# Side-chain swaps in a minibinder against a Streptomyces TniQ family protein

Target, the TniQ family protein or one domain of it: MVLQMPGPYGPRQPLPLRARPLPGESTGSFVNRLAHANGLGLADFLQRVGQATGSSSSDAARVAKYPRYTEMYVNGPGLEYLAVLAGEPAAVLRRSLPSLAPRHLLPGDADADAVWKWPWRPSEGHPVRYCTECAEARGVREPAWWLIPDSWRLCARHGRWCNDSRTEPLDGLSLKELPEVVDAHLKRCRVYKQFGRSGEELFADAFQVAAEWGTVNRSV

Starting binder, 67 residues: MSAEVLRDERNHLAQDVSMLEAILNIPGLPEGVGEEARKQIEAIRADIEEVDEEIEEAEAAEAAEEG

The two are predicted to dock like this:
Amino acid sequence: MVLQMPGPYGPRQPLPLRARPLPGESTGSFVNRLAHANGLGLADFLQRVGQATGSSSSDAARVAKYPRYTEMYVNGPGLEYLAVLAGEPAAVLRRSLPSLAPRHLLPGDADADAVWKWPWRPSEGHPVRYCTECAEARGVREPAWWLIPDSWRLCARHGRWCNDSRTEPLDGLSLKELPEVVDAHLKRCRVYKQFGRSGEELFADAFQVAAEWGTVNRSV
Amino acid sequence: MSAEVLRDERNHLAQDVSMLEAILNIPGLPEGVGEEARKQIEAIRADIEEVDEEIEEAEAAEAAEEG
Repeated sequence: MVLQMPGPYGPRQPLPLRARPLPGESTGSFVNRLAHANGLGLADFLQRVGQATGSSSSDAARVAKYPRYTEMYVNGPGLEYLAVLAGEPAAVLRRSLPSLAPRHLLPGDADADAVWKWPWRPSEGHPVRYCTECAEARGVREPAWWLIPDSWRLCARHGRWCNDSRTEPLDGLSLKELPEVVDAHLKRCRVYKQFGRSGEELFADAFQVAAEWGTVNRSV
Repeated sequence: MSAEVLRDERNHLAQDVSMLEAILNIPGLPEGVGEEARKQIEAIRADIEEVDEEIEEAEAAEAAEEG
């Protein structure tokens, strides 16, 4: 009679309805979509992933209000529980969801309790609205957010500027008819990849920003 | 939530507005892009107003804790 222990020992089966992770998606975005697809409140979903750790200011109401400035992190056992709930291998989640990369996992060996933390101000950037065209191509029509190094990120594939509001998602802005803006963004991305943060800091603040907005303001 | 965190959010919202306003100044801007940019500016400015109210509340709460 004690063999079915769902609460303290974590989930044993996937949730009935799937929500597949999008490449580069924030874990908070993915968790919201998965919980919503299954009619679960966020707090109920998170109890199935593990116990909250860290600041008491990390609650479901605050997370729902400020999706852009938060990110979810788990330990190894928490990742295993999330993978069960999602019906996805943990490796798929790690590849798709940057906060689940090994370097970001919270402490705990295989015997540790599953825990999660949802701090304010993610260390690797800010979640912004996911490109709606990329999401739609993967069958995701609800709002999603992705974690990028800065909030000015364009989708290189679709030329959509991925701005966001606090509580109401915007569709973003298509800049396909402004190729100068898209080209300036791609040039900035190449500088970042080639020289890293140090190189981007040295060249982009003085040069790339001025060139980027200078070309946008030109006629012809 | 601290006023410092809220001010950082406000700064990012203001940067979004500035970029959208710069887009509106492009000569020959397609009509559909201009309409959507103005809609987004309006929404983001409403968010800034909300953040400003929250900053005032956070600063008041921090001052009360000092007493």

The binder's first helix lies along the target's Arg68, Tyr69, Trp120, Arg121, His126 and Trp161. A connecting loop reaches target Leu178, and the second helix runs back past target Leu173 and Arg166.

Every structure and change in binding here is computed, not measured. Each mutant is compared with the incumbent, the best design so far.

## D16Q

Problem: Suppose D16Q enters the first helix. What happens to binding?

Solution: It is predicted to improve. Binder Asp16 rests against target Trp161; Gln16 keeps that contact and hydrogen-bonds to target Asn163. A longer, neutral amide plausibly suits a spot near the target's acidic Asp164. Gln16 is carried forward.

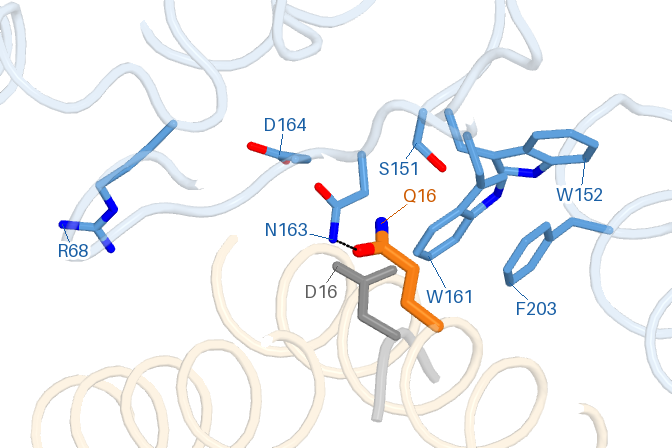
D16Q near target Trp161, Asn163 and Asp164, with the old side chain gray, the new one orange and target residues blue. Here and below, any dashes link polar atoms that lie close in one sampled model; the description keeps to bonds found in a majority of the models.

## A22V, E36R, D47Y

Problem: If we introduce A22V, E36R and D47Y, should we expect improvement?

Solution: No, expect a decline. First-helix Val22 meets target Phe207, as alanine does. In the second helix, Arg36 loses glutamate's hydrogen bond to the target's Ser174 backbone, while bulky Tyr47 trades bonds to target Ser165 and Thr167 for contacts with Lys65 and Tyr66. The binder shifts, and no single swap can be blamed.

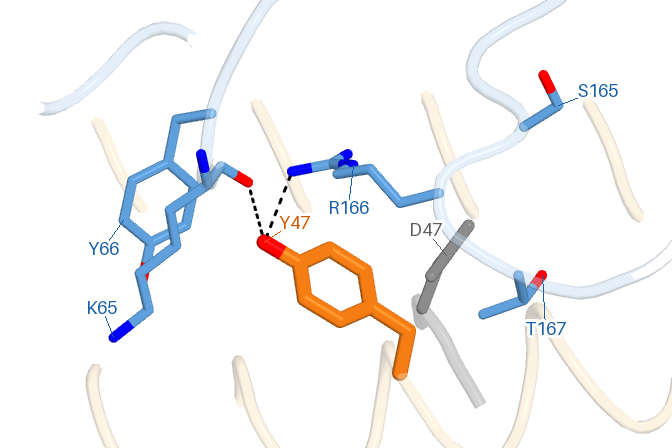
D47Y among target Lys65, Tyr66, Ser165, Arg166 and Thr167.

## L20E, I23Y

Problem: Does the L20E, I23Y mutant retain, exceed or fall short of the incumbent's binding?

Solution: It is predicted to fall far short, with no reliable placement on the target. In the incumbent's first helix, Leu20 lies against target Trp161 and Ile23 grazes target Leu173. Burying a charge or crowding in a ring could each spoil this greasy patch.

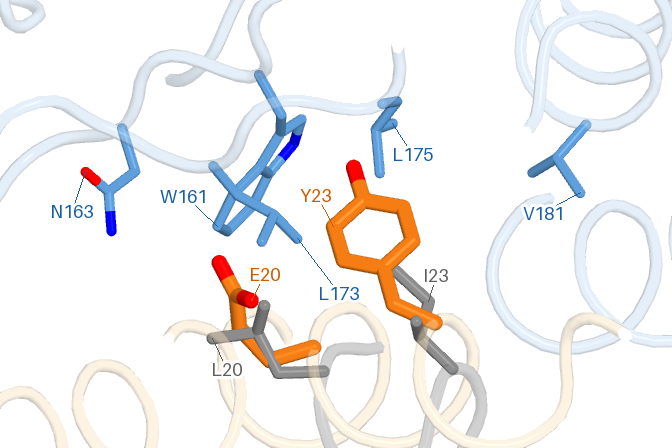
L20E and I23Y laid onto the earlier pose, near target Trp161, Leu173 and Leu175.

## E9S, Q16E, E36D

Problem: Are E9S, Q16E and E36D together beneficial, detrimental or neutral?

Solution: Detrimental, by prediction. First-helix Ser9 hydrogen-bonds to target Arg68 but forfeits salt bridges to it and Arg166. Glu16 pairs with target Arg153, yet brings negative charge near Asp164. Shorter Asp36 hardly reaches target Leu173, and the binder shifts. The losses apparently outweigh the new salt bridge.

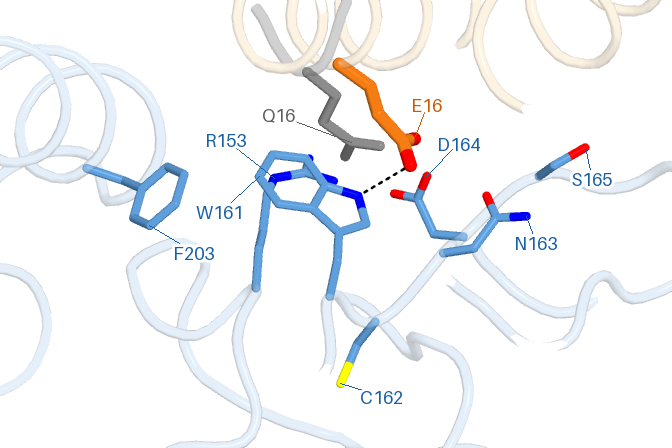
Q16E among target Arg153, Trp161, Asn163 and Asp164.

## V5Y, L29H

Problem: Relative to the incumbent, is the V5Y, L29H mutant a tighter or looser binder?

Solution: Tighter, as modelled. First-helix Tyr5 lies against target Trp120 and Arg121, as valine does, but offers a broad ring. In the loop, His29 loses leucine's faint contact with target Leu178. Tyrosine seems the likelier contributor, though it is not tested alone. Both swaps stay.

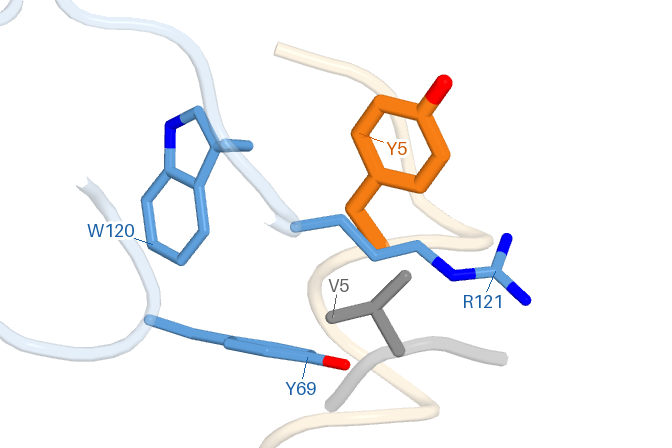
V5Y beside target Tyr69, Trp120 and Arg121.

## E50W

Problem: Does E50W, in the second helix, do anything to binding?

Solution: Yes, it weakens predicted binding. Binder Glu50 has no lasting partner, and Trp50 finds target Tyr66. However, binder Glu9 loses its salt bridges to target Arg68 and Arg166, so the new contact may cost more than it brings.

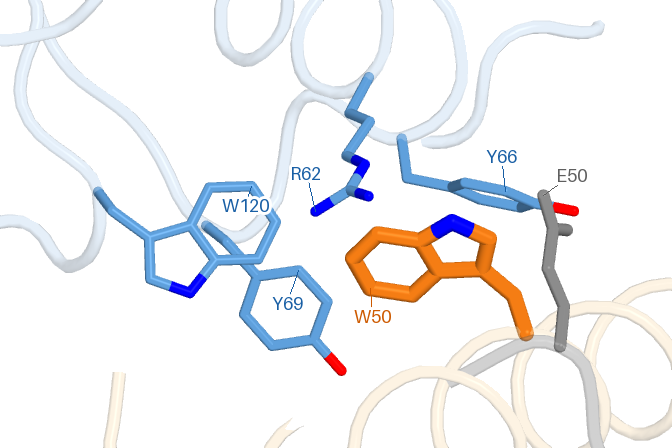
E50W near target Arg62, Tyr66, Tyr69 and Trp120.

## H12R

Problem: Suppose we put H12R into the first helix. What happens?

Solution: Little change is predicted. Like histidine, binder Arg12 touches target Tyr69, His126 and Ser151 and hydrogen-bonds to His126. Either polar side chain apparently serves, and the incumbent stands.

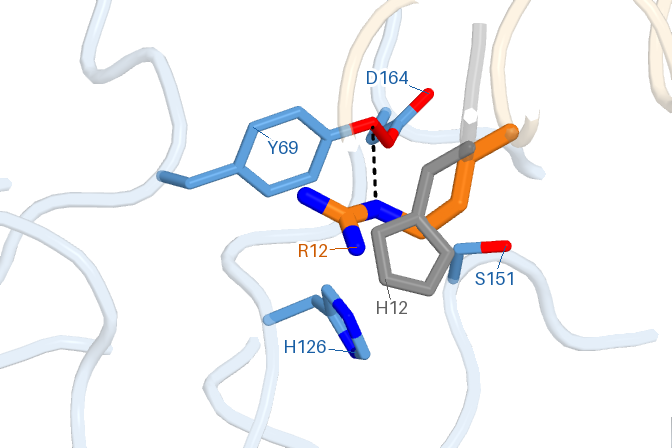
H12R among target Tyr69, His126, Ser151 and Asp164.

## E9D, H12Q, P30L

Problem: With E9D, H12Q and P30L, should we expect a better binder?

Solution: No, expect a steep decline; the complex cannot be modelled with confidence. The swaps shorten the acid pairing with target Arg68 and Arg166, remove the ring beside target His126, and replace a rigid loop proline resting on target Glu177 and Leu178. Which matters is unresolved.

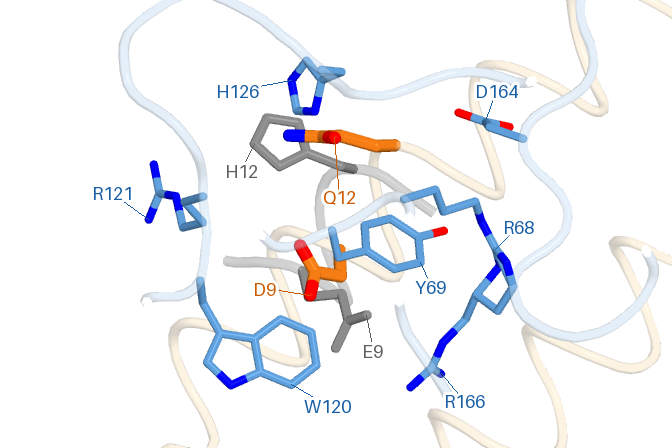
E9D and H12Q near target Arg68, Tyr69, His126 and Arg166.

## P30A, E36D, A43I

Problem: Does the P30A, E36D, A43I mutant match, exceed or trail the incumbent?

Solution: It trails in predicted binding. Binder Ala30 only brushes target Glu177, and Asp36 only brushes Leu173. Second-helix Ile43 exchanges alanine's contact with target Thr167 for glancing ones nearby. All three positions seem to fit less closely.

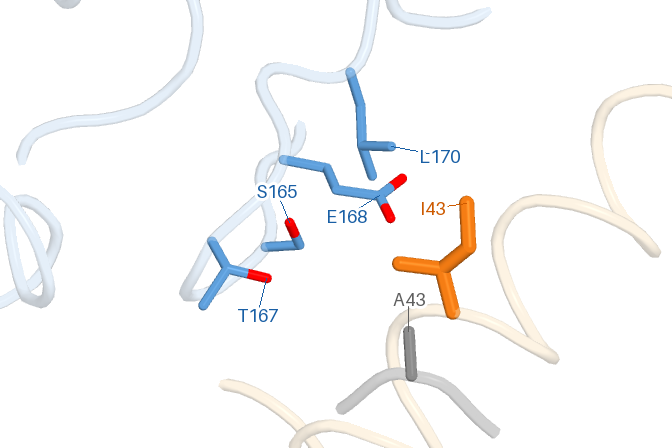
A43I near target Ser165, Thr167, Glu168 and Leu170.

## D8E

Problem: Which label fits first-helix D8E: beneficial, detrimental or neutral?

Solution: Neutral, by prediction. Binder Glu8 keeps aspartate's salt bridge to target Arg121 and also lies against it. Charge seems to matter more than length here. The incumbent stands.

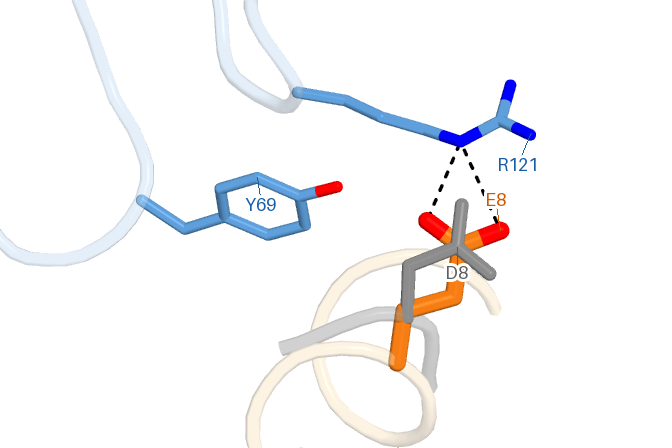
D8E beside target Tyr69 and Arg121.

## Q16N, G28D, Q40V

Problem: Do Q16N, G28D and Q40V make a tighter or looser binder?

Solution: Looser, as computed. Shorter Asn16 hydrogen-bonds to target Arg153 and Asp164 instead of Ser151 and Asn163. Loop position 28 stays without a steady partner. Second-helix Val40 cannot form glutamine's bonds to target Asn163 and the Gly172 backbone. Losing either glutamine could explain the decline.

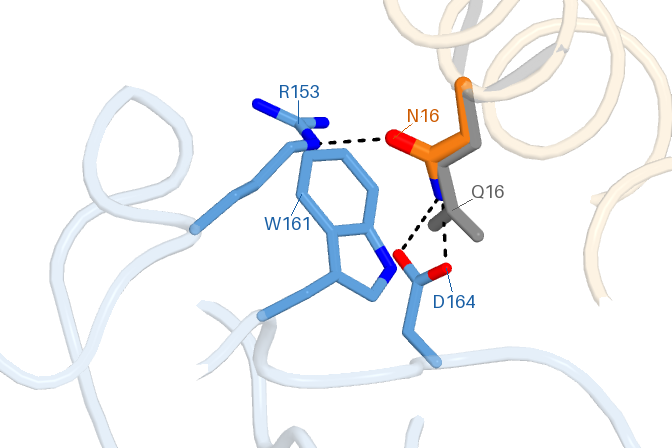
Q16N near target Arg153, Trp161 and Asp164, with the old binder laid onto the new pose.

## L13V, Q40K, E54L

Problem: Do L13V, Q40K and E54L affect binding at all?

Solution: Yes, predicted binding weakens sharply. First-helix Val13, like leucine, makes only faint contacts. Lys40 lies on target Trp161 and Leu173 without glutamine's hydrogen bonds. Second-helix Leu54 touches target Tyr66 but gives up the salt bridge to Arg68. Greasy contacts seem poor compensation for these polar links.

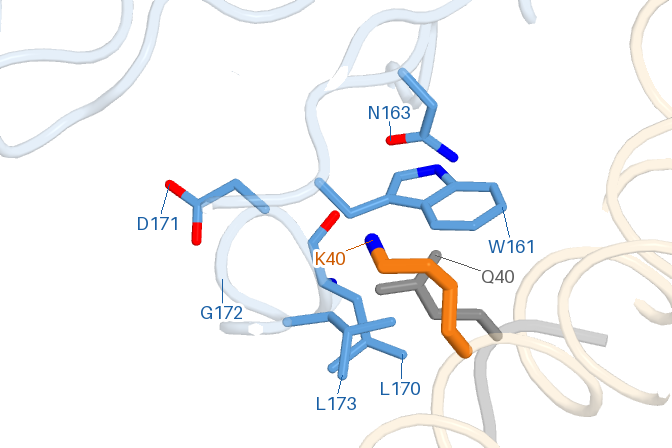
Q40K near target Trp161, Asn163, Gly172 and Leu173.

## L20F

Problem: Suppose L20F is introduced alone. What becomes of binding?

Solution: It is expected to weaken. Binder Phe20 keeps target Trp161 and adds Leu173, but neighbouring Gln16 loses its hydrogen bonds to target Ser151 and Asn163. The ring may be too bulky to let the helix settle.

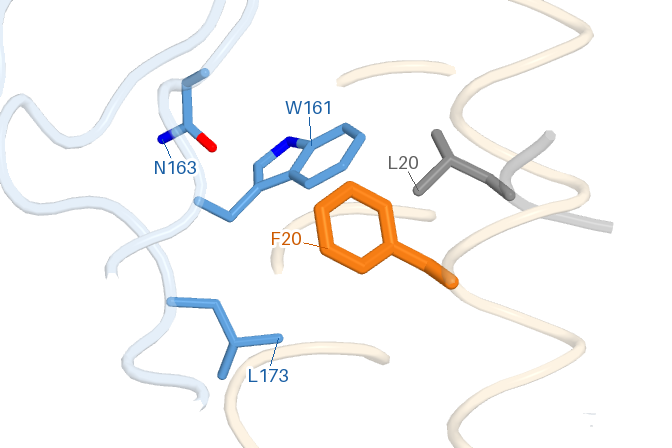
L20F beside target Trp161, Asn163 and Leu173.

## D8E, E36K, D47S

Problem: If we combine D8E, E36K and D47S, should we expect improvement?

Solution: Yes, improvement is expected. Binder Glu8 holds target Arg121. Lys36 keeps target Leu173 and reaches acidic Asp171, which may welcome a positive neighbour, though no salt bridge appears. Ser47 surrenders its predecessor's salt bridge to target Arg166. D8E alone is neutral, which points toward the other swaps without separating them. All three are kept.

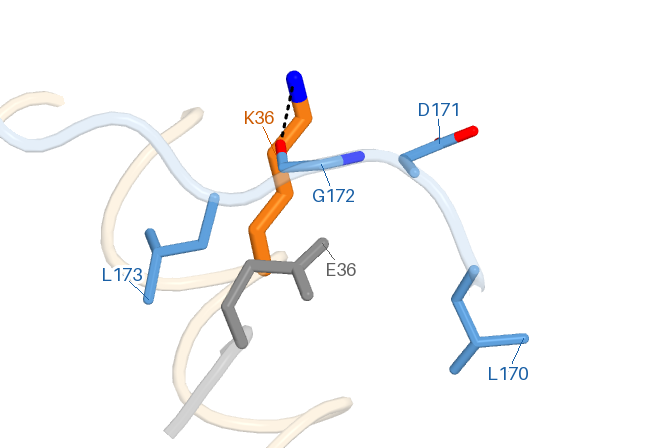
E36K near target Leu170, Asp171, Gly172 and Leu173.

## E9D, H12R, H29V

Problem: Does the E9D, H12R, H29V mutant retain, exceed or fall short of the incumbent's binding?

Solution: It exceeds it, by prediction. Binder Asp9 preserves the salt bridges to target Arg68 and Arg166, so aspartate is tolerable here despite its earlier showing. Arg12 stays against target His126 and Ser151 but lacks histidine's hydrogen bond. Val29 just reaches target Leu178. These contacts do not clearly explain the gain. All three go forward.

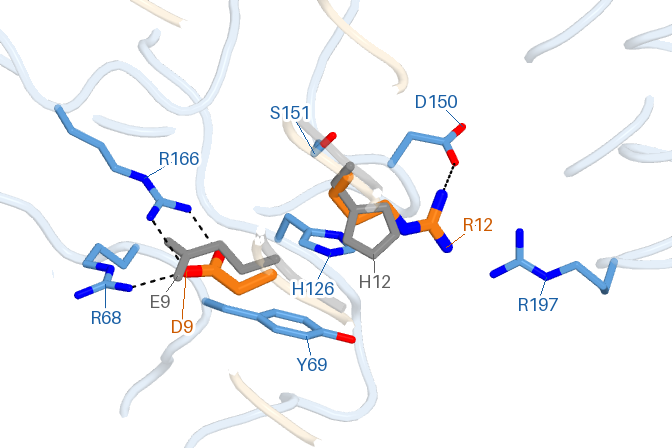
E9D and H12R near target Arg68, His126, Ser151 and Arg166.

## E8K

Problem: Is E8K beneficial, detrimental or neutral?

Solution: Strongly detrimental, as modelled. Binder Glu8 pairs with target Arg121, whereas Lys8 finds no stable partner. Reversing the charge presumably turns attraction into repulsion.

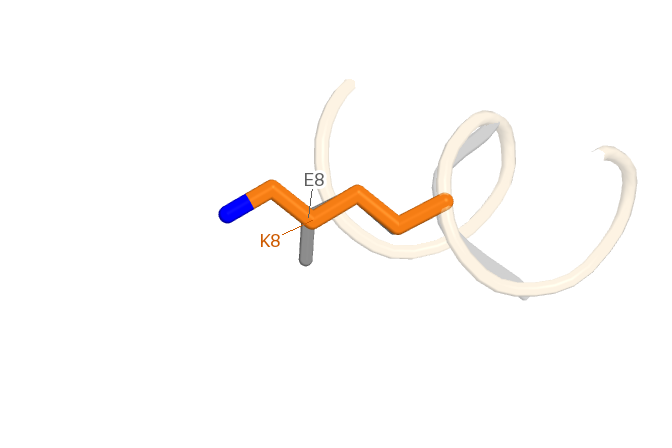
E8K with the old binder laid onto the new pose, and no target residue close enough to draw.

## What the target wants

The best design carries V5Y, D8E, E9D, H12R, D16Q, L29V, E36K and D47S. It has a confidently modelled interface and is predicted to bind far better than the start.

Its sequence: MSAEYLREDRNRLAQQVSMLEAILNIPGVPEGVGEKARKQIEAIRASIEEVDEEIEEAEAAEAAEEG

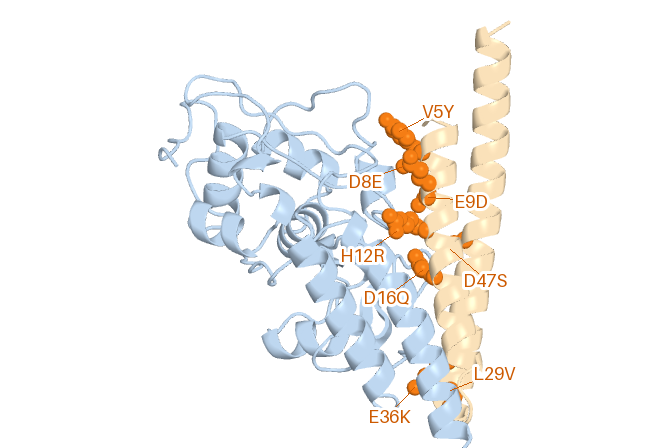
The final complex, with the target pale blue, the binder pale orange and changed side chains as orange spheres.

The predictions favor acids facing the target's arginines: binder position 8 for Arg121, 9 for Arg68 and Arg166, and 54 for Arg68. Either aspartate or glutamate serves at 8 and 9, and either histidine or arginine at 12. Glutamine is preferred at 16, bonding to target Ser151 and Asn163.

They also favor moderately sized hydrophobic residues, binder Met19, Leu20 and Ile23, over the target patch of Trp152, Trp161, Leu175 and Phe207. Tyr5 beside target Trp120, Lys36 beside Leu173, and keeping Pro30 and Gln40 all have support, though only from combined swaps.

They disfavor a positive charge at binder position 8 and bulky rings at 20 or 50, whose new contacts come with the loss of existing polar links.